# A Minibinder Against a Micromonospora DUF2750 Protein

The surface covered by the binder had two neighbouring parts. One was a loop with exposed backbone groups and acidic side chains, and the other was a helical face on which aromatic rings lay between glutamines. Both belonged to the target, a DUF2750 domain-containing protein from Micromonospora. All structures and binding effects described here were predicted by computation, and none was measured in a laboratory.

Target sequence: MTVSAAHSAAFRSEAPAAGRVWTLLENDGSYIAPHKPDGSRAMPFWSLRSRAQRVVEQVPAYNGLEIVSMPFDQWLRDFVPWLAEQGVLIGVNWSGERATGYDVSPQDMLGWFTGLEGSSSPTAAID

Starting binder, 64 residues: MRKFTKEDLEEARRRFPEIKIEQLMDDDDVDGLFKVEFEGKTKFKSREGLKNFIEDYARKKAKQ

Computed backbone of the complex, before any changes:
């Protein structure tokens, strides 16, 4: 399992259990949403505050940025669909000195957690 | 710190129509979500971030 796959699997279990997700604000108060080389944007989210804290400490571009959080249920029901409308991807537990990892579509993110309704105990979504 | 209110938002829209502001989320446990389009750029700001942006912009405009 790659590091990115492990971090994605961790997000799927940790975020609902924690009841929150974390992200970063730039110094101008904007949620970070860097452009990828192909021109699309991704907004990163972490399943634990400590994951975001490590990125803030280890990644020069993110050094000193403010860590903020929101309730997982509200994020999933409101924030994620809004990202879908804007065409913004969700970065999942980005890690390492370059803050890299999987970026998933908001639609795929919704699908990860639809099974928490009891319909996807089998591996219907990739873990 | 005083929360940036709906009234503050409406005043900002009136004073600075060149800043396009769409409020997407408002929740006591979330620092808000605002889509801000300005000078051909789109940014997504927290409530406090939006407040600071507007105040800084107002300060710059007052110097003109």
């Amino acid at each position: 399992m790659t590091v990115s796959a492990a971090h994605s699997a961790a997000f799927r279990s940790e975020a609902p259990a924690a009841g929150r997700v974390w992200t970063l604000l730039e110094n101008d108060g904007s949620y970070i949403a860097p452009h990828k080389p192909d021109g699309s944007r991704a907004m990163p989210f972490w399943s634990l505050r400590s994951r975001a804290q490590r990125v803030v400490e280890q990644v020069p571009a993110y050094n000193g940025l403010e860590i903020v959080s929101m309730p997982f249920d509200q994020w999933l029901r409101d924030f994620v669909p809004w990202l879908a409308e804007q065409g913004v991807l969700i970065g999942v537990n980005w890690s390492g000195e370059r803050a890299t990892g999987y970026d998933v579509s908001p639609q795929d993110m919704l699908g990860w957690f639809t099974g928490l309704e009891g319909s996807s105990s089998p591996t219907a979504a990739i873990d | 710190m005083r929360k940036f209110t709906k009234e503050d938002l409406e005043e900002a829209r009136r004073r600075f129509p060149e800043i396009k502001i769409e409020q997407l989320m408002d929740d006591d446990d979330v620092d808000g979500l605002f889509k801000v389009e300005f000078e051909g750029k789109t940014k997504f700001k927290s409530r406090e971030g939006l407040k600071n942006f507007i105040e800084d912009y107002a300060r710059k405009k007052a110097k003109q």

At the start, the binder's third strand ran along the target loop, pairing its backbone with that of target Tyr31. Its first and second strands faced target Phe79 and Trp82 on the helical face. Each step made one or more substitutions in the running best, and only a variant that outperformed it was carried forward.

## The rim of the interface

The first step, Lys35Ala/Gly49Ala, left predicted affinity about the same. On the binder's second strand, Lys35 had hydrogen-bonded to target Gln86, which alanine hardly reached, while Ala49 in the second helix settled against target Gly29. Either both changes mattered little or they offset each other, and the starting design was kept.

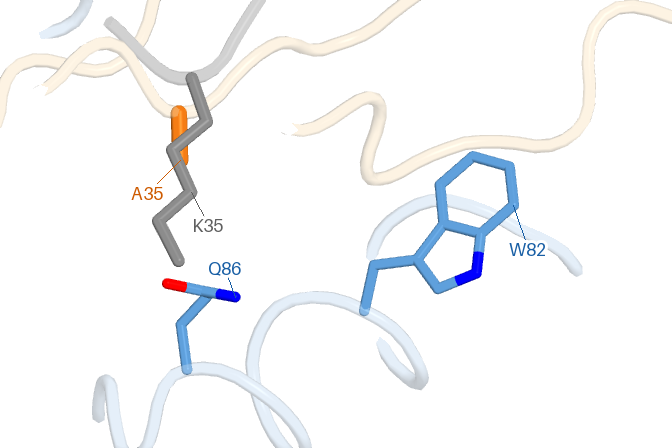
Lys35Ala beside target Trp82 and Gln86, with the old side chain in gray, the new one in orange and target residues in blue. Throughout, dashed lines are the polar contacts of just the one model drawn; the text goes by what most predictions agree on, which may be fewer bonds.

With Ser46Thr, predicted affinity increased, giving a new running best. In the loop after the third strand, both serine and threonine lay against target Leu25 and Tyr31 and made a backbone hydrogen bond with target Gly29. The partners were unchanged, although the added methyl group may have filled the space between them more snugly.

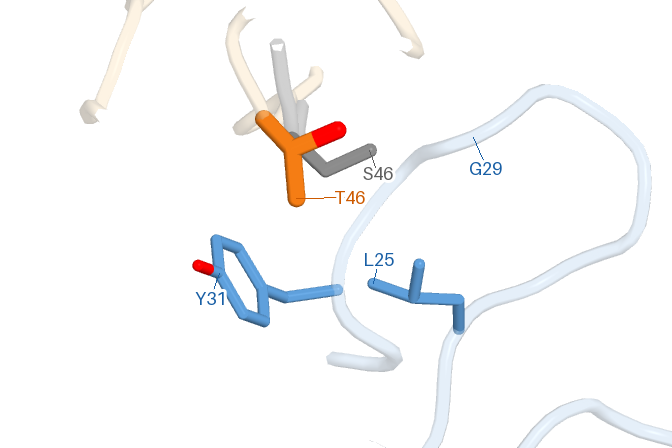
Ser46Thr with target Leu25, Gly29 and Tyr31.

Leu24Phe/Met25Asn/Lys43Gln performed on a par with the running best in silico and was set aside. On the first strand, Phe24 reached target Asp78 as well as Trp82, but Asn25 gave up methionine's packing against target Asp78 and Phe79. On the third, Gln43 replaced salt bridges to target Glu26 and Asp28 with a hydrogen bond to the latter. Gains and losses may have balanced.

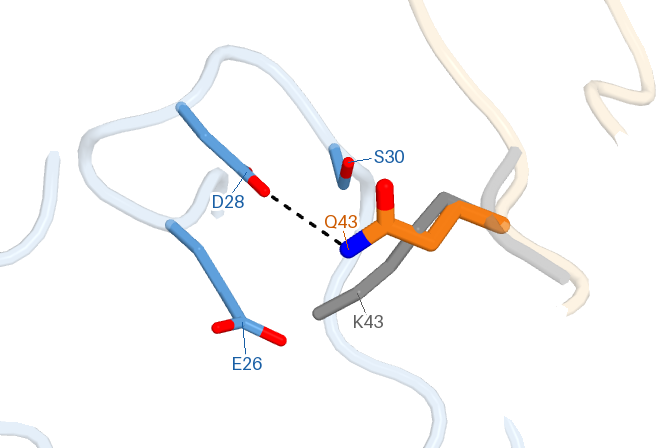
Lys43Gln near target Glu26, Asp28 and Ser30.

Asp27Thr outperformed the running best in silico and was carried forward. In the preceding design, this aspartate in the loop after the first strand had held no stable contact. Threonine hydrogen-bonded to target Gln74 and packed against it, and the backbone of binder Gly32 bonded to target Tyr31. Removing a negative charge near target Asp78 may also have helped.

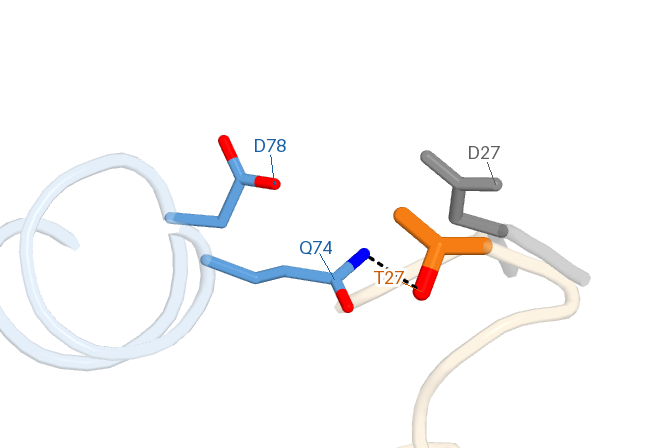
Asp27Thr beside target Gln74 and Asp78.

## The strands and their connecting loop

Lys45Glu decreased predicted affinity sharply and was discarded. From the third strand, lysine had formed a salt bridge with target Asp28 and hydrogen bonds to that residue's backbone and to target Ser30. The variant could not be placed reliably on the target, plausibly because one carboxylate now faced another.

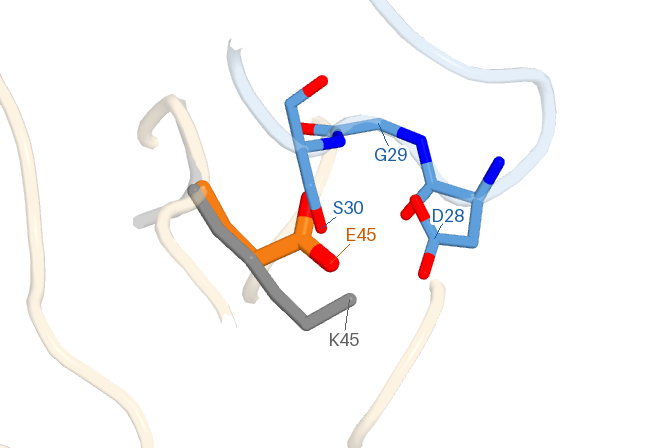
Lys45Glu, laid onto the earlier design's pose, with target Asp28, Gly29 and Ser30.

The pair Lys35Met/Phe44Val underperformed in silico and was not kept. Met35 exchanged the hydrogen bond to target Gln86 for packing against target Trp82. On the third strand, Val44 preserved the backbone pairing with target Tyr31, but lay against target Tyr31, Phe79 and Trp82, whereas phenylalanine had reached Arg41, Met43 and Val88. This step alone could not apportion the loss.

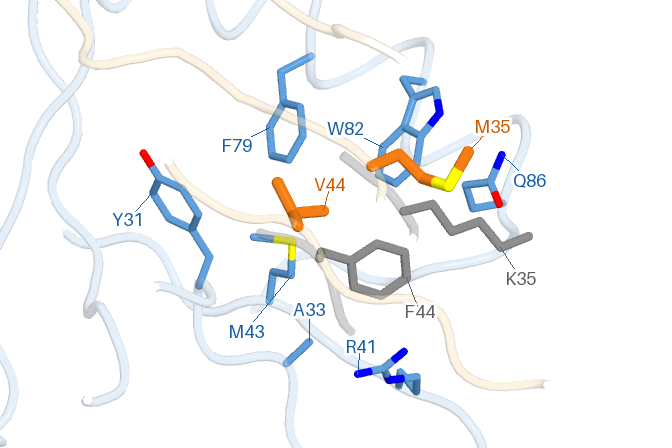
Lys35Met/Phe44Val among target Tyr31, Arg41, Met43, Phe79, Trp82 and Gln86.

Predicted affinity held steady with Leu33Ala, and leucine stayed. Shortening this second-strand side chain removed its contact with target Tyr31 but preserved those with target Phe79 and Trp82. Despite its place among aromatic rings, the full bulk of leucine appeared dispensable.

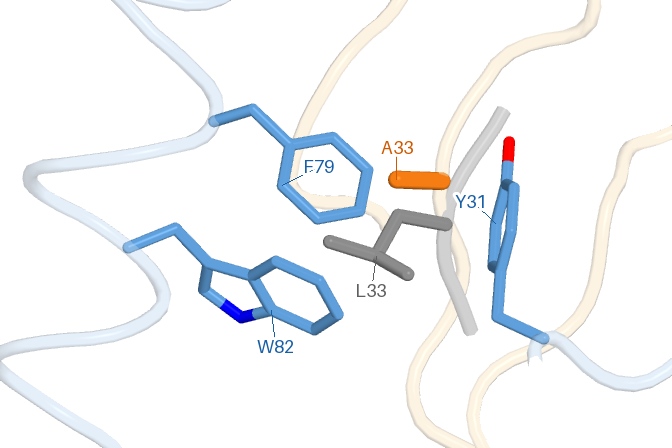
Leu33Ala against target Tyr31, Phe79 and Trp82.

Phe44Ile underperformed the running best by a wide margin in silico. Isoleucine kept the backbone pairing and touched target Tyr31, Met43 and Trp82, but lost target Arg41 and Val88. The bond from binder Gly32 to target Tyr31 also disappeared. Hydrophobicity alone seemed insufficient here, perhaps because a branched side chain lacked the reach of a flat ring.

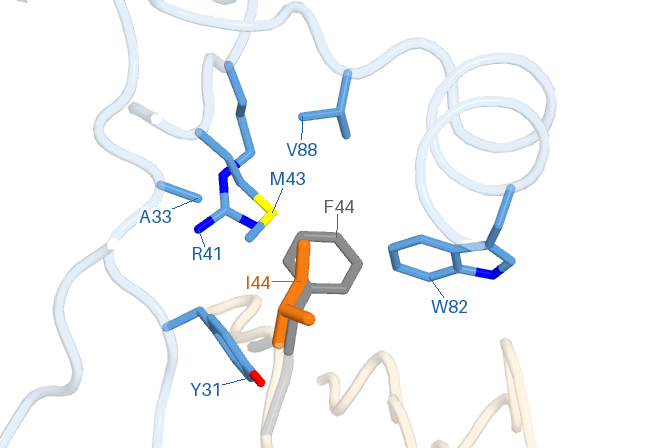
Phe44Ile among target Tyr31, Arg41, Met43, Trp82 and Val88.

Thr27Ile/Asp28Glu, both in the binder's loop, made no appreciable difference to predicted affinity and were not adopted. Ile27 gave up the hydrogen bond to target Gln74 while packing against target Met70, Gln74 and Phe79. The backbones of binder Asp26 and Glu28 now bonded to that glutamine, suggesting that the loop had another, comparable way to sit.

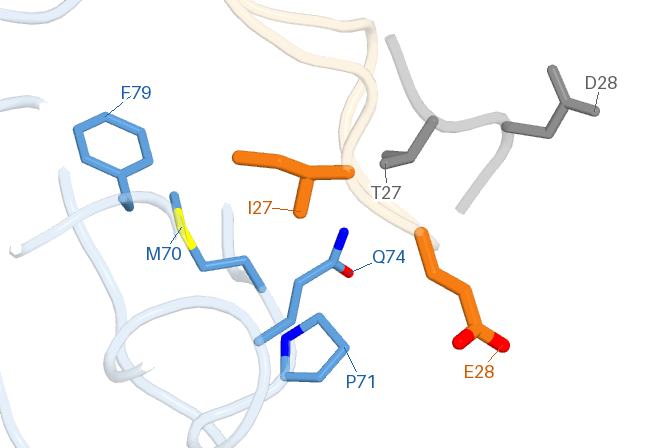
Thr27Ile/Asp28Glu, with the old binder laid onto the new pose, near target Met70, Pro71, Gln74 and Phe79.

Made on its own, Phe44Val decreased predicted affinity, so phenylalanine remained. Valine again kept the backbone pairing but lost target Arg41, Met43 and Val88, resting on target Tyr31 and Trp82 instead. This substitution could therefore account for the earlier loss alongside Lys35Met. The contacts did not explain why isoleucine had cost more than valine.

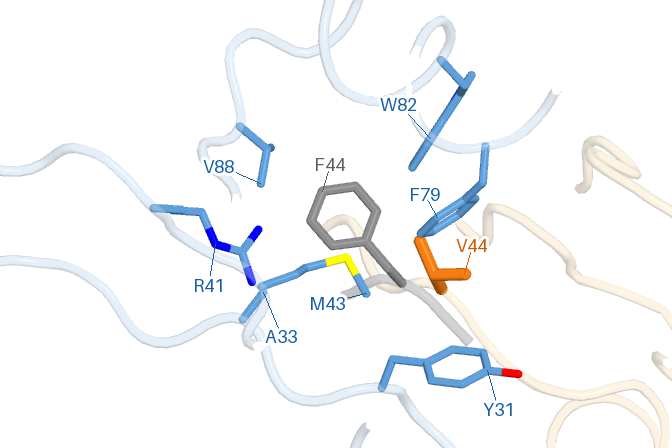
Phe44Val with target Tyr31, Arg41, Met43, Trp82 and Val88.

Phe44Trp/Thr46Pro increased predicted affinity and became the running best. Tryptophan retained phenylalanine's contacts, added packing against target Ala33 and Gln86, and hydrogen-bonded to that glutamine. Pro46 still lay against target Leu25 and Tyr31 but, having no amide hydrogen, lost the backbone bond to target Gly29. Binder Thr27 also lost its bond to target Gln74. The larger ring was the likelier source of the gain, although it was not tested alone.

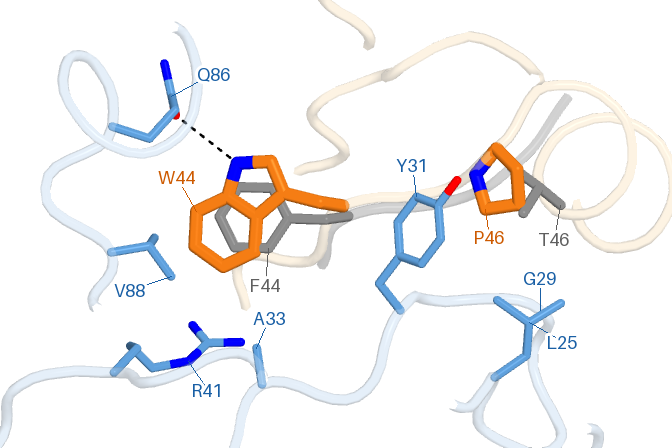
Phe44Trp/Thr46Pro with target Leu25, Gly29, Tyr31, Ala33, Arg41, Gln86 and Val88.

Asp31Glu roughly matched the running best in silico and was left behind. The longer side chain reached from the binder's loop to hydrogen-bond with target Tyr31, where aspartate had found no lasting partner. An exposed bond of this kind may gain little over bonding to water.

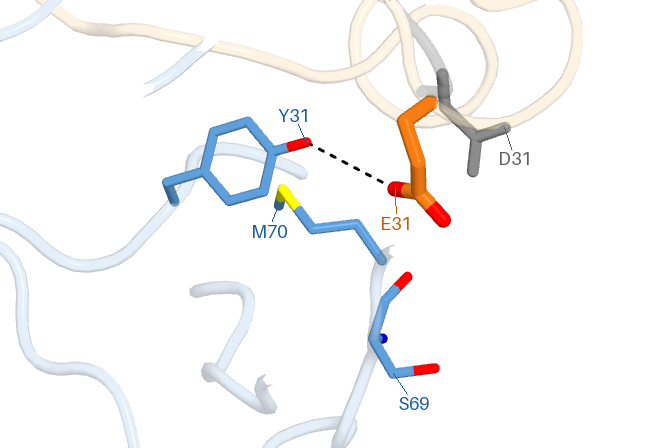
Asp31Glu near target Tyr31, Ser69 and Met70.

A large decrease in predicted affinity followed Met25Ser/Glu37Thr/Trp44Gln, and no dependable binding arrangement emerged. Binder Met25 had covered target Asp78, Phe79 and Trp82, and binder Trp44 had filled the site around target Met43 and Val88. Glu37, on the binder's second strand, had made no consistent contact. Replacing two hydrophobic side chains with smaller polar ones probably did the damage, though their shares could not be separated.

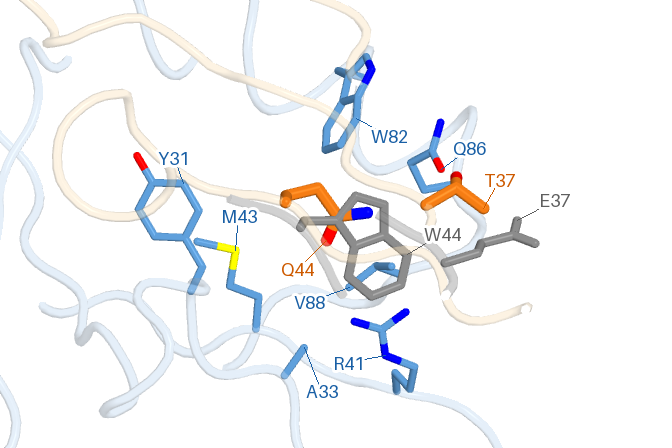
Trp44Gln and Glu37Thr with target Tyr31, Arg41, Met43, Gln86 and Val88.

Met25Trp underperformed in silico, and methionine was retained. Tryptophan still met target Asp78 and Phe79 but no longer touched target Trp82, which also lost its hydrogen bond to the backbone of binder Leu24. The rigid ring may have kept the first strand from settling against the helix.

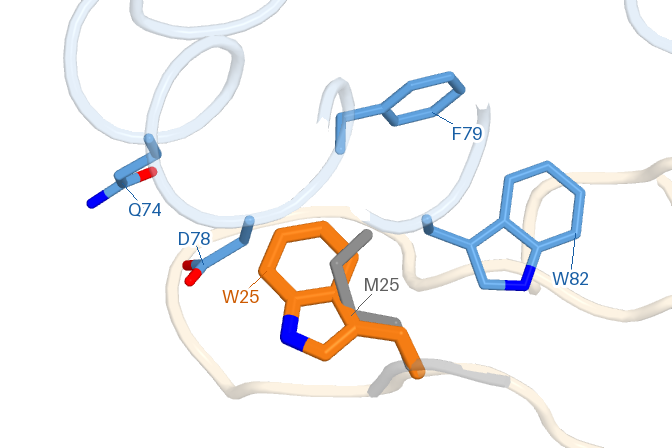
Met25Trp against target Gln74, Asp78, Phe79 and Trp82.

## The target's acidic loop and helical face

Lys35Arg/Lys45Tyr/Pro46Thr outperformed the running best in silico, and all three substitutions were carried forward. Arg35 maintained the hydrogen bond to target Gln86. Tyr45 replaced lysine's salt bridge with a hydrogen bond to target Asp28 and lay across target Asp28, Gly29 and Ser30. Thr46 restored the backbone pairing with target Gly29 and also bonded to it through its hydroxyl, while binder Thr27 regained its bond to target Gln74. A closer fit along the target loop was a plausible cause, but no single substitution could be credited.

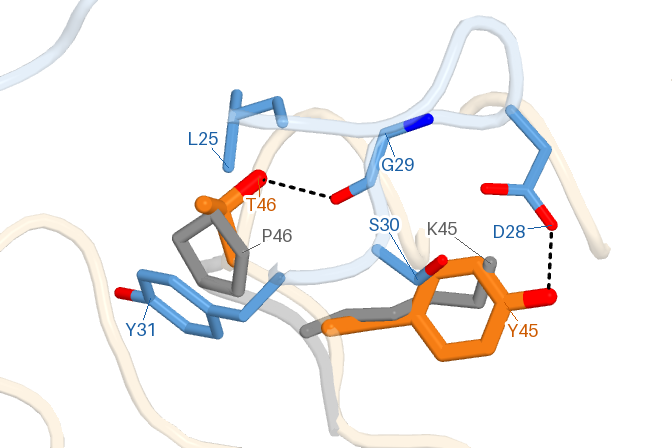
Lys45Tyr and Pro46Thr along target Leu25, Asp28, Gly29, Ser30 and Tyr31.

With Arg35Pro, predicted affinity decreased steeply. Proline touched target Trp82 but lost the bond to target Gln86, and that tryptophan lost its hydrogen bond to binder Leu24 and its packing with binder Met25. Since alanine had been tolerated here in the first step, distortion of the second strand by proline seemed a better explanation than the missing bond to the glutamine.

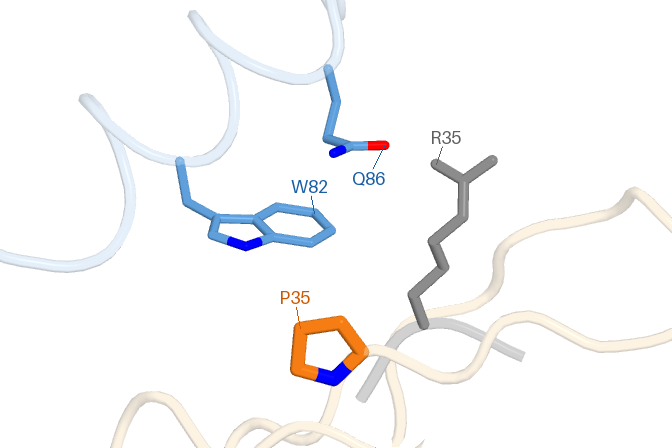
Arg35Pro beside target Trp82 and Gln86.

Tyr45Gly greatly underperformed the running best in silico. Without a side chain, the position lost its hydrogen bond to target Asp28 and only grazed target Gly29, Ser30 and Tyr31. Uncovering the loop probably accounted for much of the loss, and glycine's flexibility may also have loosened the third strand.

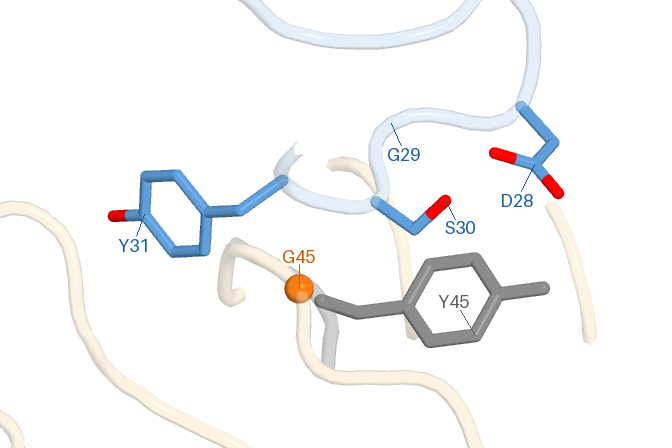
Tyr45Gly with target Asp28, Gly29, Ser30 and Tyr31.

Thr27Gly/Trp44Tyr brought a large decrease in predicted affinity. Gly27 let go of target Gln74. Tyr44 kept the backbone pairing and the bond to target Gln86 but no longer reached target Ala33 or Arg41, and binder Thr46 lost its backbone bond to target Gly29. A looser loop, a smaller ring or both could have been responsible.

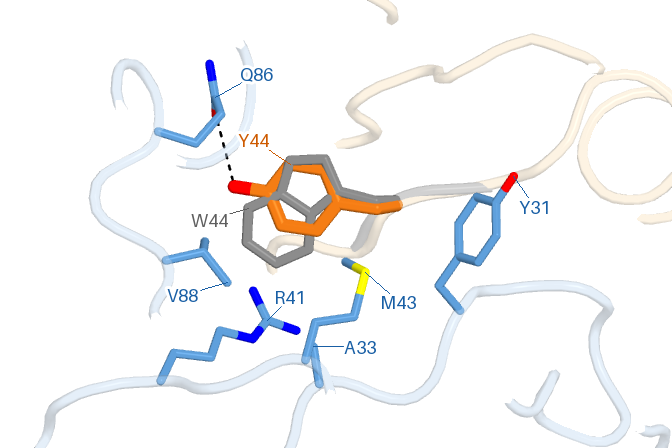
Trp44Tyr among target Tyr31, Ala33, Arg41, Met43, Gln86 and Val88.

Leu24Ile/Arg35Glu/Thr42Ile underperformed heavily in silico. Ile24 still touched target Trp82 but lost the backbone bond to it, along with the packing against target Gln86. Glu35 scarcely reached either residue, and binder Trp44 lost its own bond to that glutamine. On the third strand, Ile42 preserved the backbone bond to target Arg41. The losses pointed to disruption at the helical face, without singling out one substitution.

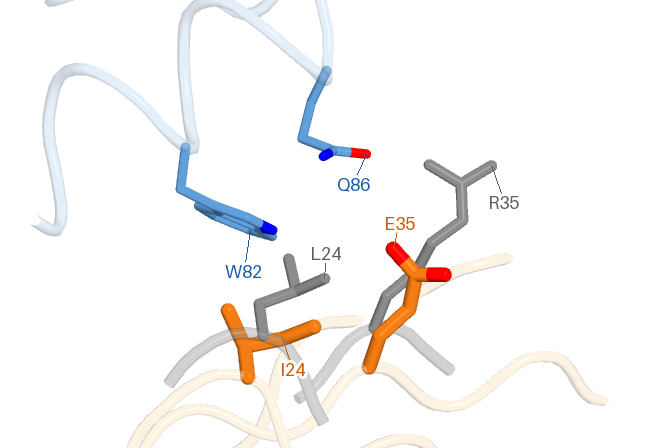
Leu24Ile and Arg35Glu beside target Trp82 and Gln86.

## The interface as a whole

The best design overall came from the Lys35Arg/Lys45Tyr/Pro46Thr step. It differed from the start by Asp27Thr/Lys35Arg/Phe44Trp/Lys45Tyr/Ser46Thr, far outperformed it in silico, and had a confidently modelled interface.

Final sequence: MRKFTKEDLEEARRRFPEIKIEQLMDTDDVDGLFRVEFEGKTKWYTREGLKNFIEDYARKKAKQ

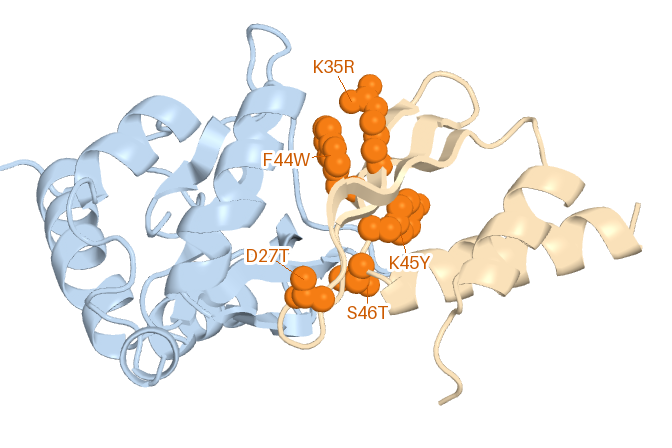
The whole final complex, with the target in pale blue, the binder in pale orange and the side chains that differ from the start as orange spheres.

The predictions favored a binder whose backbone paired with target Gly29 and Tyr31, with binder positions 44 to 46 carrying much of the interface. Position 44 did best with a large aromatic ring, the tryptophan that spanned target Ala33, Arg41, Met43, Gln86 and Val88. Position 45 suited tyrosine or lysine, each able to cover the loop and donate a hydrogen bond to target Asp28. At position 46, threonine was preferred to serine.

Against the helical face, the favored design placed a neutral, hydrogen-bonding threonine at 27 by target Gln74, leucine and flexible methionine at 24 and 25 by target Trp82, and arginine at 35 by target Gln86. Binder positions 31, 33 and 43 appeared more forgiving.

The predictions disfavored valine or isoleucine at 44, glutamate or glycine at 45, tryptophan at 25 and proline at 35. Glutamine or tyrosine at 44, glycine at 27 and glutamate at 35 were also suspect, although each was seen only in combination with other substitutions.